The binder, an antibody Fv, covers a mixed surface on a DUF2442 domain-containing protein from the PVC group of bacteria. A hydrophobic patch lies on one side of the site and an acidic cluster on the other, with a stretch of accessible backbone between them.

Target sequence: MMHFVKKVEYVNEYKLRLTFENGKVKIFDMEDRLRTAKNMFLPLKDIEFFKKVKCEEGTIVWPNGVDLCPDVLYKCSKDIPKEKKSKTIRKKATAKKPIHKRIPH

Starting design: VH: QVQLVESGPALVKPTQTLTLTCSFSGFSGSIDYLTASWIRQPPGKALEWLALINSLNKQYYSSSLKTRLTISKDTSKSQVVLTMTNMDPVDTATYYCARVRVSLDDEYLYPRLWGRGTLVTVSS VL: QPVLTQPPSASGTPGQRVTISCSGSSSNLENYAISWYQQVPGTAPKLLIYGNSYRPSGVPDRFSGSKSATSASLAISGLQSEDEADYYCAASESGGGSGTVFGGGTKLTVL

Binder residues carry the prefix H: or L: for the heavy or light chain, and target residues carry none. Numbering runs sequentially along each chain and follows no antibody scheme. All structures and outcomes here are computed predictions, which real binding may not bear out.

In the starting design, CDR-H3 pairs its backbone with G65 and D67, rests against M40 and F41, and presents arginines to the acidic E56, E57 and D67. CDR-H1 and CDR-H2 reach N39, M40, F49 and N64, while CDR-L2 meets M2, F4, E57, G58 and C69. Each round tests a swap on the baseline, the best design up to that point.

## Round 1: H:L56G

H:L56 in CDR-H2 lies against N39, and H:L56G removes its side chain. With this swap, the binder is predicted to hold the target less firmly. Glycine makes no lasting contact, and although H:R101 now reaches G65 and H:L104 reaches R33, these gains apparently do not compensate for the leucine. The starting design remains the baseline.

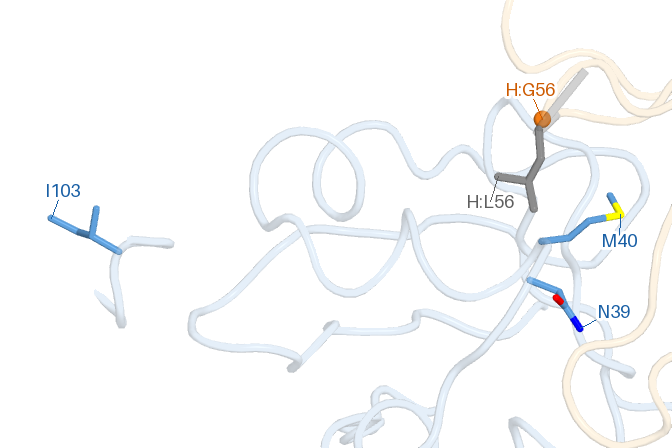
H:L56G near target N39 and M40, with the old side chain in gray, the new one in orange and target residues in blue, as in all close-ups. These views use one predicted model apiece and draw its polar contacts as dashes; a bond that most other predictions lack is treated as absent in the text.

## Round 2: H:L56S

H:L56S puts a small polar residue in place of the same leucine beside N39. The modelled binder is inferior to the baseline in binding the target. Serine makes no steady contact either, though H:R101 again picks up G65. It is probably too short to cover the surface that leucine reaches, and the swap is dropped.

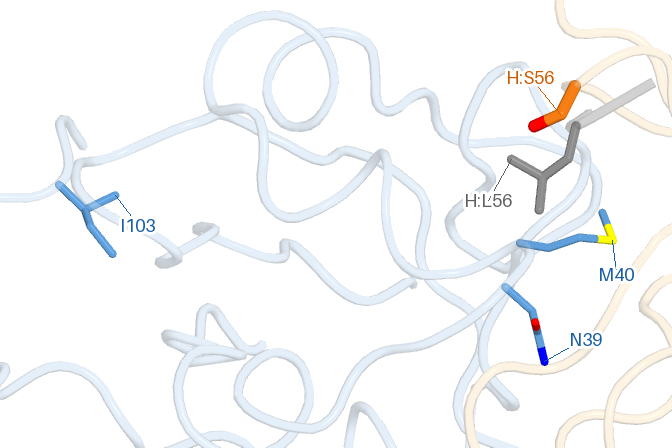
H:L56S beside target N39 and M40.

## Round 3: H:R101P

H:R101 in CDR-H3 forms salt bridges with E56, E57 and D67 and leans on V61. With H:R101P in place, the binder is expected to bind far worse, and the swap is rejected. The prediction no longer settles on a reliable binding arrangement, so new contacts cannot be assigned. Proline offers no polar side chain and restricts the backbone, which may disturb the pairing of the neighbouring H:V102 with the target.

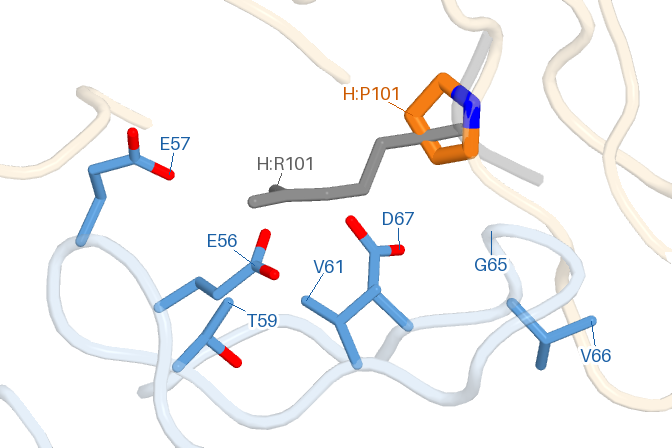
H:R101P overlaid on the baseline's pose, with target E56, E57, V61 and D67.

## Round 4: H:L34R

H:L34R introduces a long, charged side chain in CDR-H1, where the leucine has no persistent contact with the target. Predicted binding is weaker than the baseline's. Yet the arginine lies against P63 and hydrogen-bonds to its backbone, and H:D105 gains a hydrogen bond to the backbone of C69. These contacts do not explain the loss; perhaps leucine helps support its own loop. It is retained.

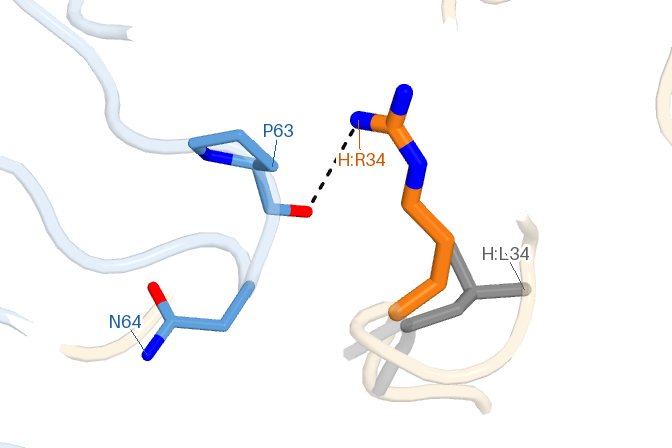
H:L34R beside target P63 and N64.

## Round 5: H:R101H

H:R101H replaces the arginine that bridges E56, E57 and D67 with a shorter, largely neutral ring. The swap is predicted to benefit binding and enters the baseline. Histidine gives up the salt bridges, but fits against V61, G65 and D67 and hydrogen-bonds to D67. Meanwhile, H:R112 adds a salt bridge to D67, and H:L104 reaches R33 and V66. Taken with the proline result, this suggests that a close fit, a hydrogen bond and an unrestricted backbone matter more here than charge.

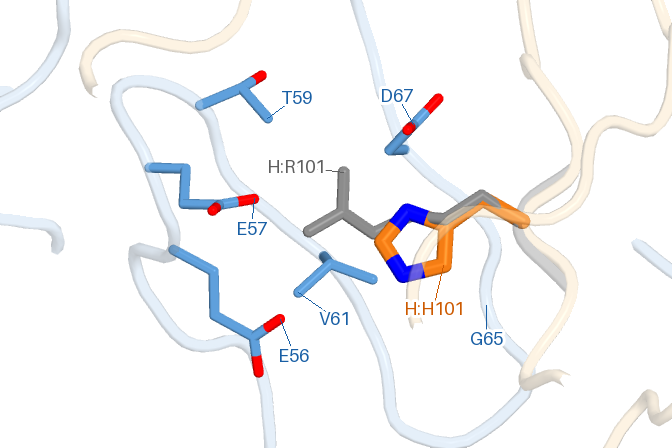
H:R101H among target E56, E57, V61, G65 and D67.

## Round 6: H:Y33R

H:Y33 in CDR-H1 rests on F49 and N64, and H:Y33R exchanges its ring for a flexible, charged chain. Predicted affinity is roughly maintained. Arginine keeps F49 and trades N64 for P43, while H:L104 loses R33 and V66. The aliphatic part of arginine can plausibly cover this nonpolar surface much as the ring does. The baseline keeps tyrosine.

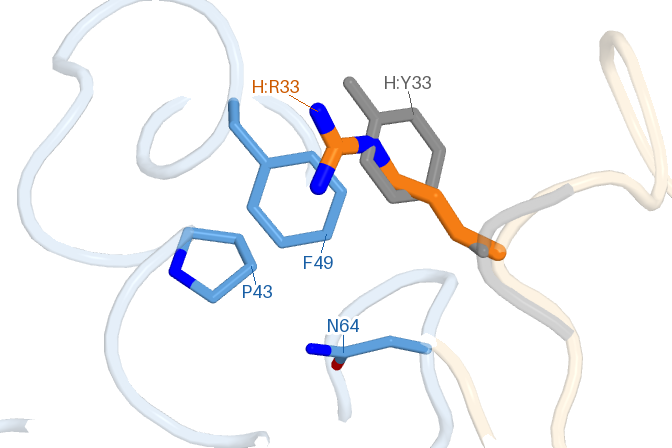
H:Y33R beside target P43, F49 and N64.

## Round 7: L:P56R

In CDR-L2, L:P56 sits against E57, so L:P56R places a positive charge next to an acid. The modelled binder holds the target about as firmly as before. A salt bridge to E57 does form, but such pairs often gain little when water competes for both charges, and E57 already has a partner in H:R112. The swap is not carried forward.

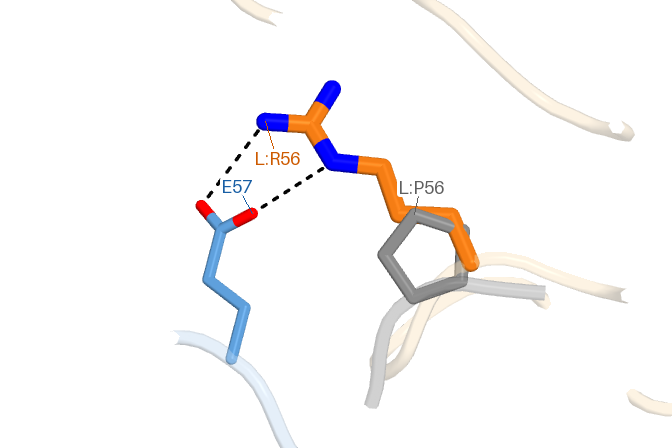
L:P56R beside target E57.

## Round 8: H:V102I

H:V102 contacts M40, F41 and V66, and its backbone hydrogen-bonds to those of G65 and D67. H:V102I lengthens it by one carbon. The resulting binder is predicted to be superior and becomes the baseline. Isoleucine has the same partners and the same hydrogen bonds, so the contacts alone do not account for the gain. It probably fills the hydrophobic patch more completely while keeping the β-branching that suits an extended backbone.

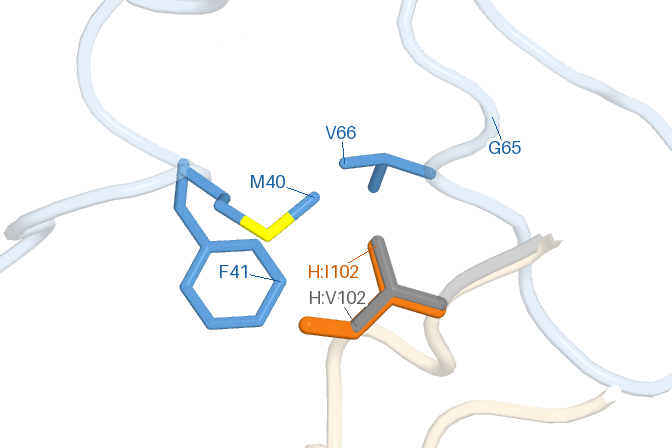
H:V102I against target M40, F41, G65 and V66.

## Round 9: L:Y54K

L:Y54 in CDR-L2 now lies across M2, C69 and D71. With L:Y54K in place, the binder is expected to bind about the same. Lysine retains only C69 and forms no salt bridge with D71. Elsewhere, H:S103 hydrogen-bonds to D67, and H:D105 leaves its salt bridge with R33 for L68 and the backbone of C69. The contacts of H:L104 with V66 and L:R55 with F4 disappear. Gains and losses may cancel, and the baseline stands.

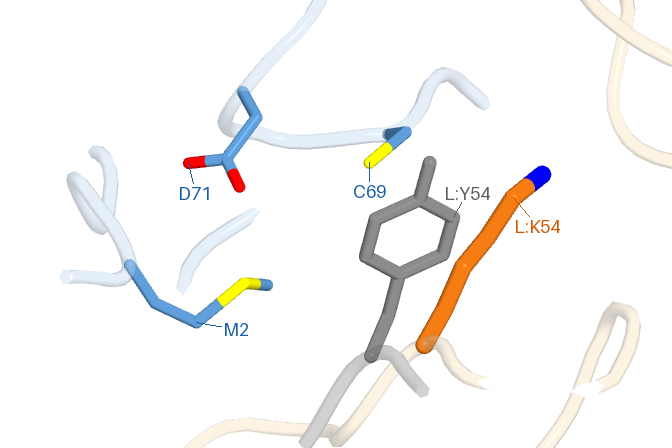
L:Y54K near target M2, C69 and D71.

## Round 10: L:Y54D

L:Y54D tests the opposite charge in place of the tyrosine that covers M2, C69 and D71. Predicted binding is equivalent to the baseline's. Aspartate keeps C69 but sits close to the like-charged D71, and L:P56 loses E57. Since either charge is tolerated, this position seems to contribute little through its ring or through electrostatics. Tyrosine stays.

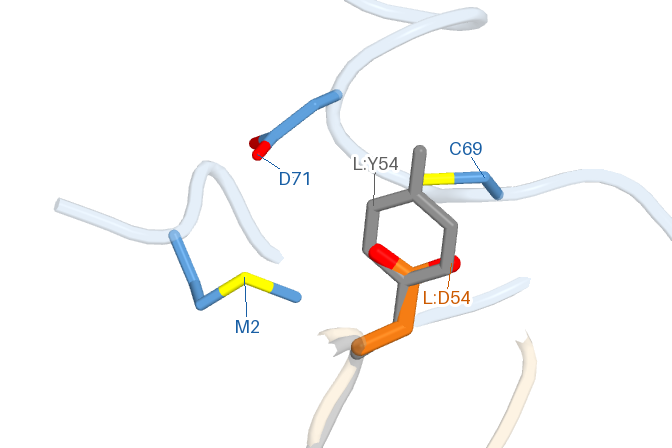
L:Y54D near target M2, C69 and D71.

## Round 11: H:L56K

H:L56K returns to the leucine against N39, this time with a long, charged replacement. The swap is predicted to be detrimental to binding and is discarded. Lysine finds no stable partner, although the adjacent H:S55 gains a contact with N64. Length alone evidently does not reproduce the leucine contact, perhaps because the charged tip prefers solvent.

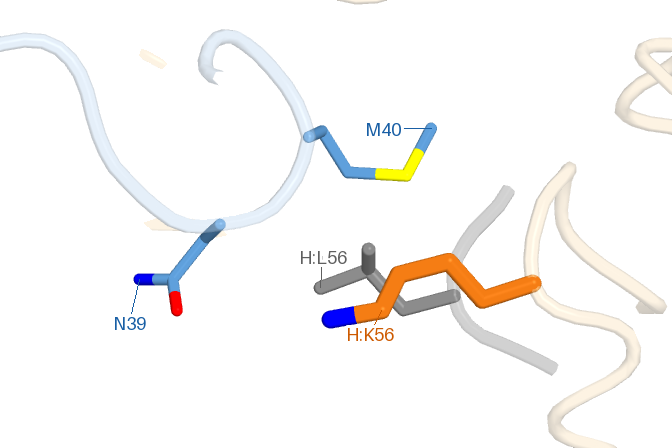
H:L56K beside target N39 and M40.

## Round 12: H:L56S

H:L56S again shortens the residue touching N39, now in a baseline carrying H:R101H/H:V102I. Predicted affinity is approximately maintained, in contrast to round 2. Serine still has no steady contact, and L:P56 loses E57. The contacts do not explain the difference between the two rounds, though the altered CDR-H3 may make this peripheral leucine easier to spare. Leucine is kept, but its value appears to depend on context.

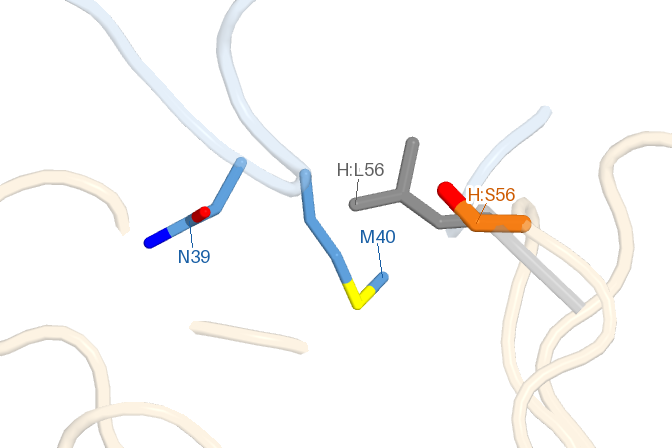
H:L56S beside target N39 and M40.

## Round 13: H:R112F

H:R112 in CDR-H3 forms salt bridges with E57 and D67, and H:R112F substitutes an uncharged aromatic ring. The binder is predicted to hold the target far less firmly. Phenylalanine only grazes E56, both bridges vanish, and L:R55 loses F4. With histidine at H:101, this arginine is probably the main counter-charge for the two acids, which a nonpolar ring cannot satisfy. The baseline retains it.

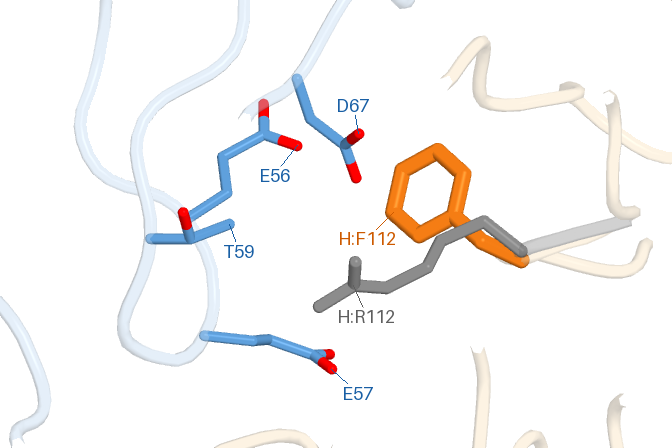
H:R112F facing target E56, E57, T59 and D67.

## Round 14: H:S103N

H:S103 lies between the two CDR-H3 residues that pair with the target backbone, and only brushes F41 and D67. H:S103N gives it a larger amide side chain. In predicted binding, this variant is superior, and it becomes the baseline. Asparagine extends to L68 and C69 as well, but all its contacts remain faint and hardly explain the gain. It may help the loop hold its bound shape.

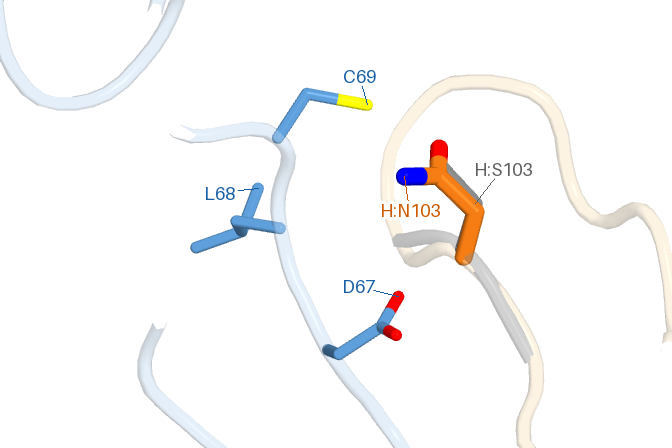
H:S103N near target D67, L68 and C69.

## Round 15: H:G29Y

H:G29Y adds a large ring in CDR-H1, where glycine has no regular contact with the target. The binder is expected to bind about as well as the baseline. Tyrosine settles against K52 and P63, while H:T35 loses M40. The added contact at the rim may be offset by this loss or may simply be worth little. The swap is not adopted.

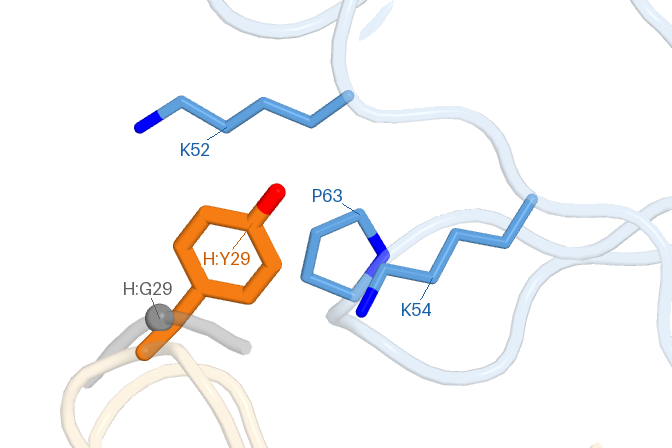
H:G29Y near target K52, K54 and P63.

## Round 16: L:L29F

L:L29F enlarges a hydrophobic residue in CDR-L1 that makes no sustained contact with the target. Predicted binding is equivalent. Phenylalanine also stays clear of the target, so the position is presumably too remote to matter directly, and the baseline is unchanged.

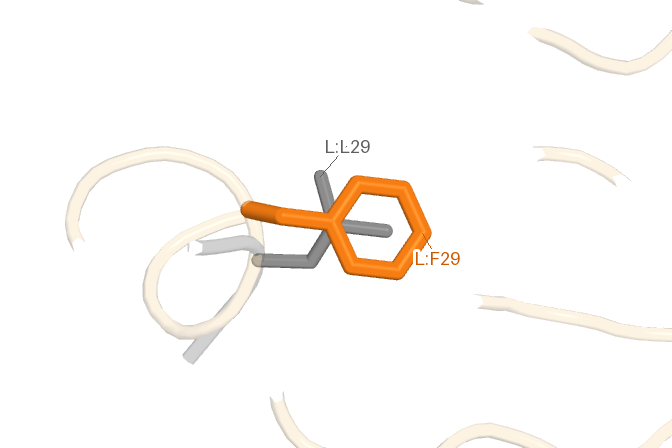
L:L29F, with no target residue close enough to be drawn.

## The resulting design

The best design carries H:R101H/H:V102I/H:S103N, three consecutive swaps in CDR-H3. It is predicted to bind far better than the starting design, and its interface is modelled with confidence.

Final design: VH: QVQLVESGPALVKPTQTLTLTCSFSGFSGSIDYLTASWIRQPPGKALEWLALINSLNKQYYSSSLKTRLTISKDTSKSQVVLTMTNMDPVDTATYYCARVHINLDDEYLYPRLWGRGTLVTVSS VL: QPVLTQPPSASGTPGQRVTISCSGSSSNLENYAISWYQQVPGTAPKLLIYGNSYRPSGVPDRFSGSKSATSASLAISGLQSEDEADYYCAASESGGGSGTVFGGGTKLTVL

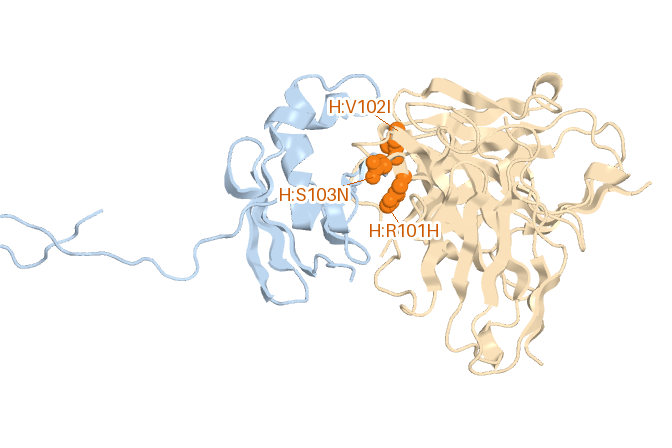
The whole final complex, with the target in pale blue, the binder in pale orange and the side chains that differ from the start as orange spheres.

## What this target wants from a binder

The predictions favor an interface carried by CDR-H3, with the backbones of H:102 and H:104 paired to the target at G65 and D67. Isoleucine is preferred to valine at H:102 against M40, F41 and V66, beside a leucine at H:104 that also covers F41 and L68. Histidine suits H:101, where it fits against V61 and hydrogen-bonds to D67, and asparagine is preferred to serine at H:103. The acidic cluster calls for well-placed positive charge, supplied by H:R112 at E57 and D67 and by H:R99 at E56, although the latter was never varied.

At the edges, leucine is the safest choice at H:56 against N39, while H:33, L:54, L:56 and H:29 tolerate the swaps tried without gaining from them. The predictions argue most strongly against proline at H:101 and phenylalanine at H:112, and also against arginine at H:34 and glycine or lysine at H:56. Overall, they favor a closer fit along the central backbone pairing over additional charges or contacts at the rim.